# Nanobody mutations against a bacterial SgcJ/EcaC family oxidoreductase

Target, an SgcJ/EcaC family oxidoreductase: MTQDAPAREEDVRRIKEMFTELEAAATAHDAVALNGRFTADVTFTVADGRRFDGWEQIHAHHEERLEHHAEGFRTWFEIDAMAFPTPDVAVVSARQLWSAPHGEGVNTGTWVLTRKNGAWWFCAVQNTGVTAGQVY

Starting nanobody, numbered sequentially along the chain: DVQLVESGGGVVQPGGSLRLSCVASGYTSGIAYMGWYRQAPGKEREKVAHIIYHGSTDYADSAKGRFTISRDESKNTVYLQMNSLRPEDTAAYYCRAYSASSSKNYWGQGTLVTVSS

The two are predicted to dock like this:
């Protein structure tokens, strides 16, 4: 149903569940669960501009970050938009909110997913840390 | 609709080896990753190792260098090779699978490993 691409209810529901799983994984300090839905060749740019190429690089990065987060670190997502350029590709605009004992903030991100064998996988992520000032 | 059956536990002397197996059945085509956890009496369940559908692996610090996770060619069986076992490895070992198709975790019932003289 190509005319129903924006209203693909089951795909939307499953992709929203994937973001909920990211929240749960971060709370549990579980790097495998956090990265378990990434493809082998995922590209992941974190909020300060560093880019990690491939599952092993982003997994090592997230594992270290989870070890160094203070107790009380929390993160959650607000999905602002979801588009399906093709039946097997989803592009999600999401804000990642976070709080910790020493601060809080938001990252604005684009999360790209591909569908393979009946399941959705993150294949590219670009986060940008939101600041009070503007950058060009 | 995924079942996990562990085997391979038992009693072994310090320094010995065991290989645990976890056979997945049911709707297995959507499994994103599988792994092993362990729980000693009076302690919290802790990660041991995982293998991702694309073959990448992850290990707890306590397992690095001594344990190896691998997967059979059929992709339905995951192994944990445990070498240089020590008394502190004594625990119930549980297999975990996460299904991308159902967004659910599945657990086996566990297999007991006892390391003692």

Every structure and binding outcome here is a computed prediction; none comes from an experiment.

## 1. S56R

With S56R in CDR2, predicted binding is much weaker than for the starting nanobody, which remains the reference. The serine rests against target W55, whereas the arginine candidate finds no reliable binding pose. A long, charged side chain may be too much for this spot.

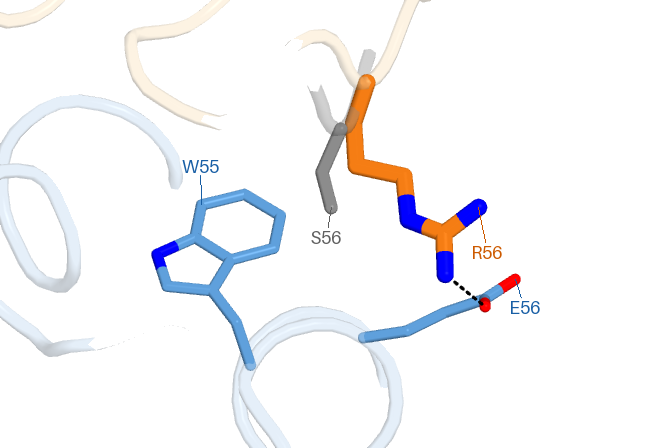
S56R near target W55 and E56, with the old side chain in gray, the new one in orange and target residues in blue. These views use one predicted model apiece and draw its polar contacts as dashes; the discussion ignores those that don't recur across predictions.

## 2. S56N

S56N is expected to hurt and is dropped. Asparagine gives up the contact with target W55 and only grazes E56. The nanobody shifts: its Y33 moves from target G36 to W55, its H50 moves from V32 to hydrogen-bond with E56, and its A32 leaves W121. Even modest growth at position 56 appears to disturb the fit.

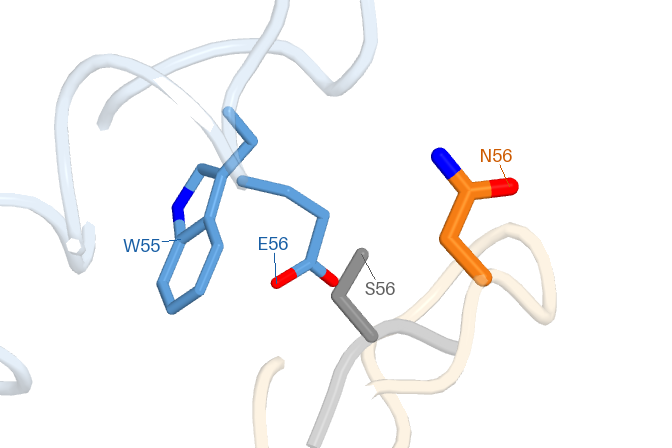
S56N beside target W55 and E56.

## 3. A32W

A32W, in CDR1, is predicted to destabilize the complex, so alanine stays. The alanine touches target W121; tryptophan instead lies against G36 and W55 and hydrogen-bonds to the G36 backbone. Binder Y33 and H50 shift as in candidate 2, and binder Y53 loses W121. The large ring seems to make its contacts at the expense of its neighbours'.

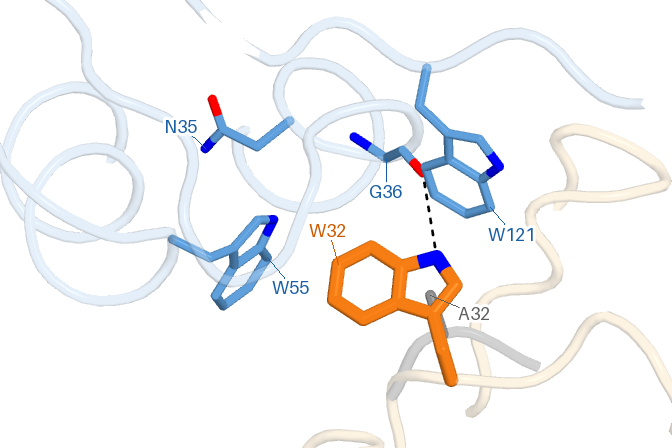
A32W with target N35, G36, W55 and W121, the old binder laid onto the new pose.

## 4. A100L

The modelled interaction gets weaker with A100L in CDR3, and the mutation is set aside. Leucine keeps alanine's contacts with target R37 and W121 and adds G36. However, binder Y33 and H50 rearrange in the same way again, and binder A32 comes off W121. The extra bulk probably pushes the nanobody out of its preferred position.

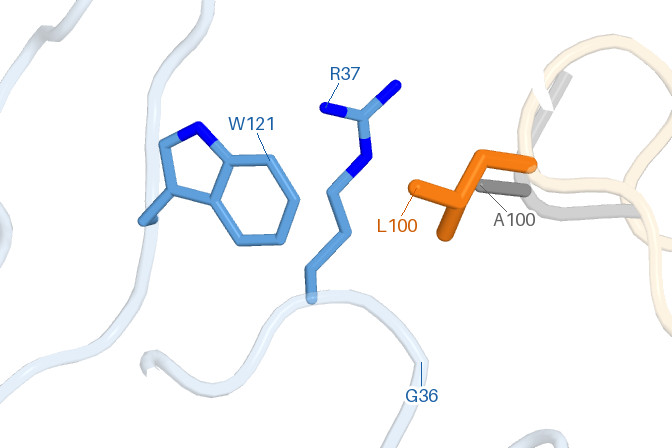
A100L with target G36, R37 and W121, the old binder laid onto the new pose.

## 5. Y33S

Y33S sharply reduces predicted binding and is not kept. This CDR1 tyrosine covers target V32 and G36, and with serine the model cannot place the nanobody with confidence. Glycine leaves the helix surface open to a flat ring, which serine is presumably too small to replace.

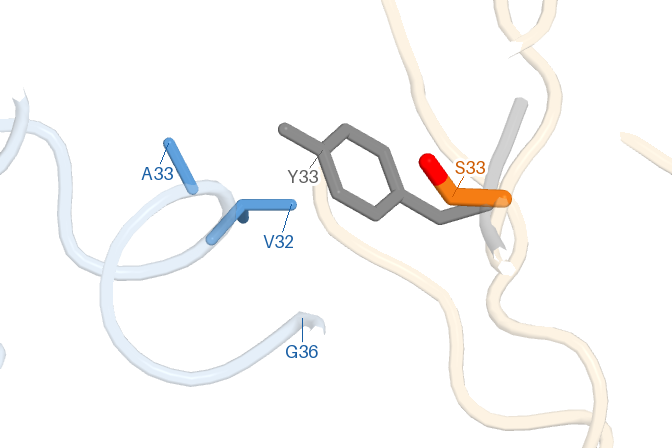
Y33S facing target V32, A33 and G36.

## 6. Y33I

For Y33I, predicted binding is far weaker, leaving the reference as it is. Tyrosine's packing on target V32 and G36 gives way to an uncertain pose. Isoleucine is nonpolar but branched and shorter, so hydrophobicity alone does not appear sufficient.

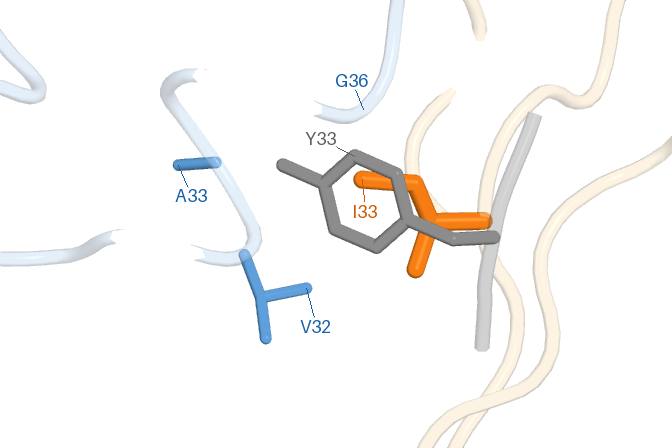
Y33I next to target V32, A33 and G36.

## 7. Y98H

Predicted binding is improved by Y98H in CDR3, and this candidate becomes the reference. Tyrosine hydrogen-bonds to R37 in a target loop, while histidine bonds to E21 in a helix. The smaller ring can donate a hydrogen bond to a carboxylate and may fit better between these oppositely charged residues.

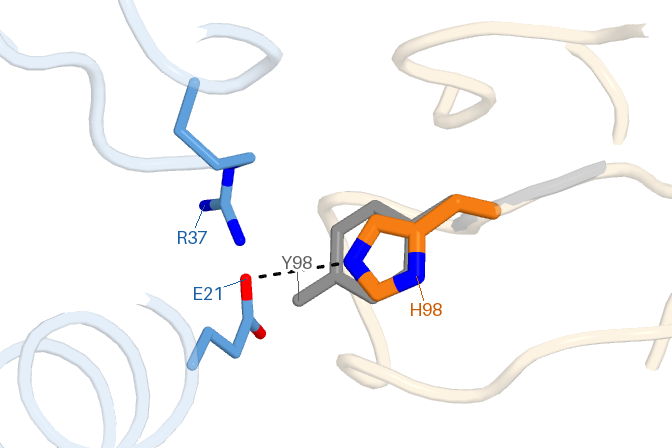
Y98H with target E21 and R37.

## 8. A32P

A32P is expected to hurt badly against the new reference and is discarded. Alanine's contact with target W121 is replaced by no dependable pose at all. Proline restricts the backbone and removes its amide hydrogen, which could distort CDR1 right beside binder Y33.

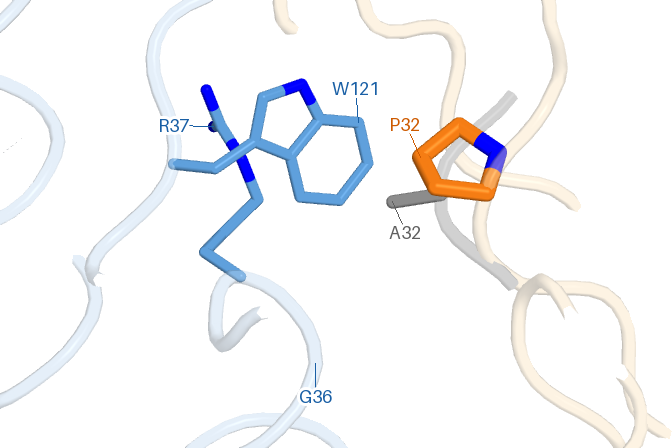
A32P near target G36, R37 and W121, the variant laid onto the earlier design's pose.

## 9. S99D

S99D leaves predicted binding essentially unchanged, and serine is retained. Neither side chain at this CDR3 position makes a consistent contact with the target, so the added charge probably has no partner.

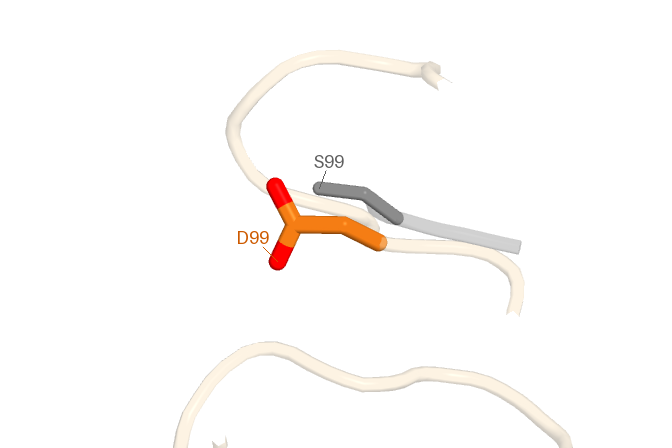
S99D, with no target residue close enough to be drawn.

## 10. Y33L

With Y33L, the modelled interaction gets much weaker, so tyrosine stays. In the current reference it spans target V32, A33 and G36, but leucine yields no convincing pose. Together with serine and isoleucine, this points to a need for tyrosine's breadth and flat shape, although its hydroxyl is not tested separately.

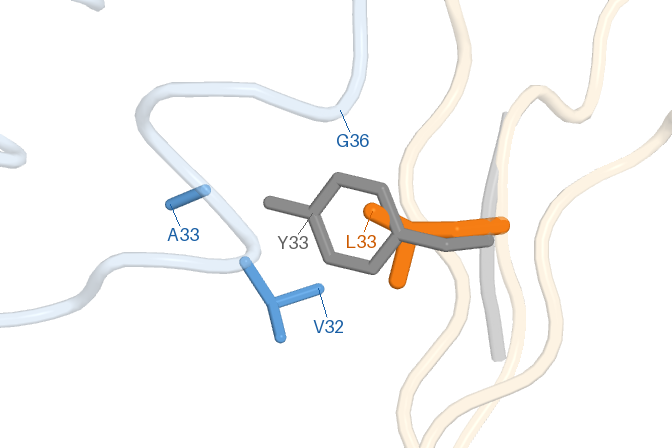
Y33L opposite target V32, A33 and G36.

## 11. I52F

I52F in CDR2 is predicted to stabilize the complex, making I52F/Y98H the reference. Isoleucine touches only target W55; phenylalanine keeps that contact and extends to V32 and G36. Elsewhere, binder S103 gains a hydrogen bond to target R37, while binder R96 loses a salt bridge to target D30. The ring plausibly fills nonpolar space on the patch that binder Y33 also uses.

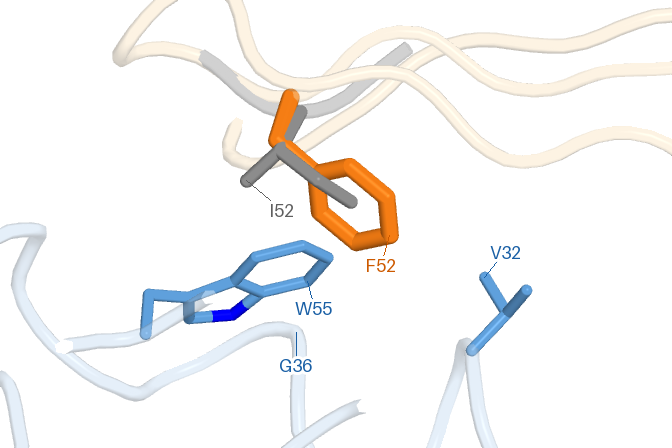
I52F among target V32, G36 and W55.

## 12. Y53N

Predicted binding is about the same with Y53N in CDR2, which is not carried forward. The reference tyrosine lies against target W121 and hydrogen-bonds to the backbone of A40. Asparagine keeps only the W121 contact, suggesting that both the ring and that bond are dispensable.

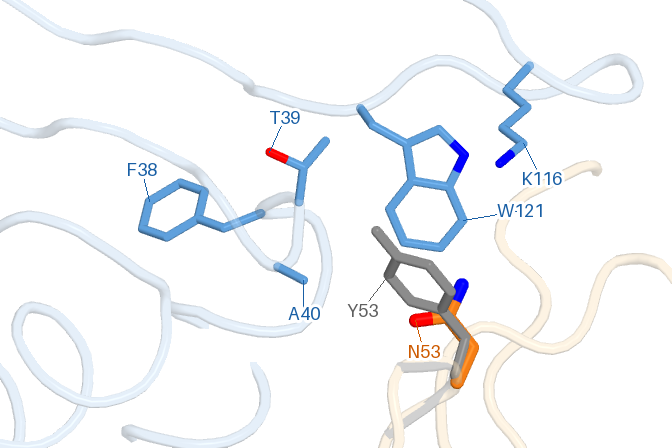
Y53N with target F38, T39, A40, K116 and W121.

## 13. S101D

S101D in CDR3 is expected neither to help nor to hurt, and the reference stands. Both residues hydrogen-bond to target R14 through their backbone, which any similar side chain could allow. Aspartate forms no salt bridge despite the nearby arginine.

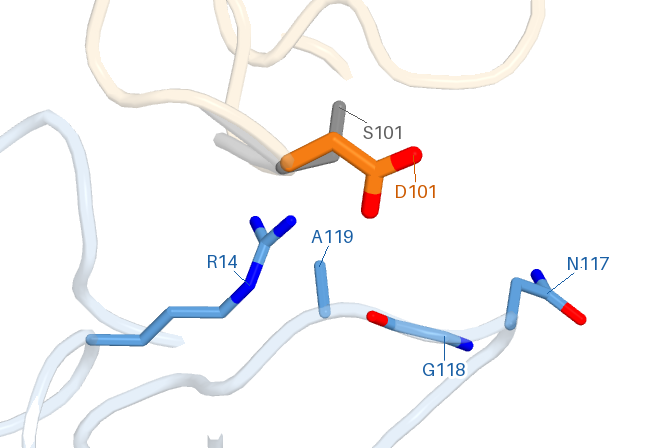
S101D near target R14, N117, G118 and A119.

## 14. Y53K

Y53K is predicted to destabilize the complex severely and is dropped. Lysine still touches target W121, but the bond to the A40 backbone goes, as does the one between binder S103 and target R37. A positive charge near target K116 may be the larger problem, given that neutral asparagine also loses the A40 bond at no apparent cost.

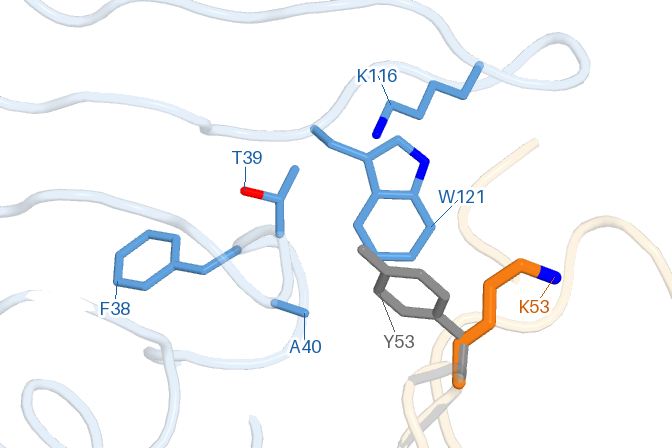
Y53K beside target F38, T39, A40, K116 and W121.

## 15. H54Y

Predicted binding is reduced by H54Y in CDR2, so histidine remains. Histidine sits against target A40 and W55; tyrosine keeps A40 but leaves W55 for T39, K116 and W121. Binder Y53 gains a hydrogen bond to target N117, yet binder D58 loses target V32, and binder A100 and S103 lose their packing and hydrogen bond, respectively, with target R37. The larger ring seems to loosen the rest of the interface.

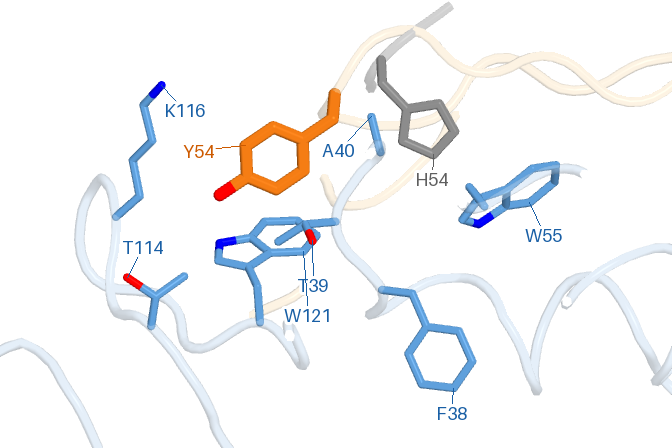
H54Y with target T39, A40, W55, K116 and W121.

## 16. Y53Q

Y53Q makes no real difference to predicted binding and is not adopted. Glutamine keeps target W121 while losing the A40 backbone bond, and binder S103 loses its bond to target R37. Lysine incurs the same losses, which supports the inference that its charge is the liability.

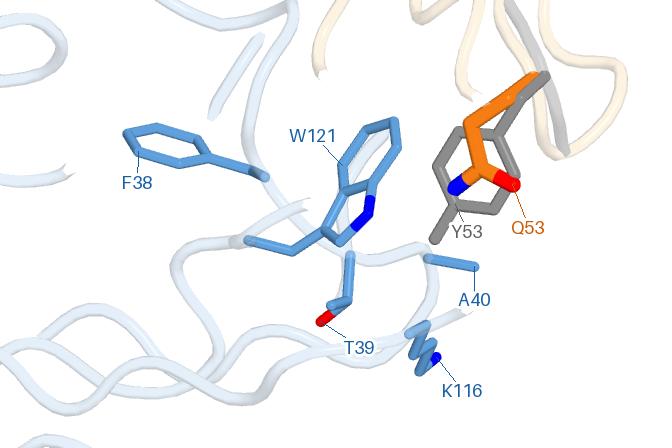
Y53Q near target F38, T39, A40, K116 and W121.

## 17. Y53T

With Y53T, predicted binding is weaker, and tyrosine is kept. As with glutamine, target W121 stays in contact while the A40 bond and binder S103's bond to target R37 disappear. The contacts therefore do not explain the difference; threonine's branching close to the backbone might suit this loop poorly.

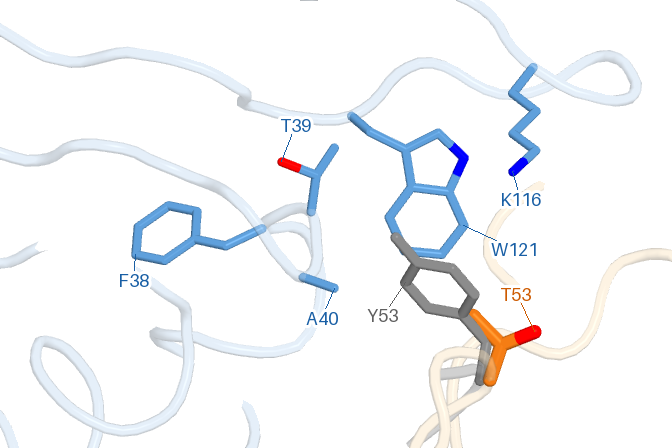
Y53T alongside target F38, T39, A40, K116 and W121.

## Final design

The best design overall is candidate 11, carrying I52F/Y98H. Its predicted binding is much stronger than that of the starting nanobody, though the modelled interface is only moderately confident.

Final sequence: DVQLVESGGGVVQPGGSLRLSCVASGYTSGIAYMGWYRQAPGKEREKVAHIFYHGSTDYADSAKGRFTISRDESKNTVYLQMNSLRPEDTAAYYCRAHSASSSKNYWGQGTLVTVSS

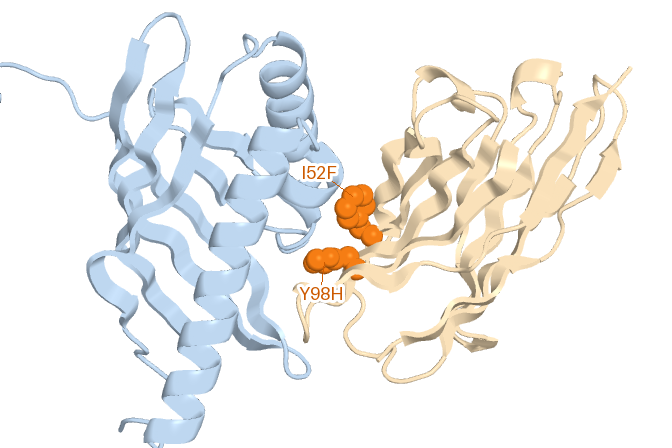
The final complex, with the target in pale blue, the binder in pale orange and the side chains that differ from the start as orange spheres.

## What this target wants

The predictions favor aromatic coverage of the patch formed by target V32, G36 and W55. Binder Y33 tolerates none of its tested replacements, and phenylalanine is preferred to isoleucine at binder position 52. Around them, binder H50 and D58 touch target V32, D58 hydrogen-bonds to target H59, and binder H54 bridges target A40 and W55.

The models also favor small residues beside these rings: binder A32 against target W121, S56 against W55 and E56, and A100 against R37 and W121. In CDR3, histidine is preferred to tyrosine at 98, though its bond to target E21 is not a steady feature of the final model. The backbones of binder A100 and S101 bond to target R37 and R14, respectively, and binder S103 also bonds to R37. Binder position 53, against target W121, accepts tyrosine, asparagine or glutamine.

The predictions argue against extra bulk at binder positions 32, 54, 56 and 100, proline at 32, non-aromatic residues at 33, and lysine or threonine at 53. Aspartate at 99 or 101 brings no expected gain. A mutation that adds local contacts can still weaken predicted binding when its neighbours lose theirs.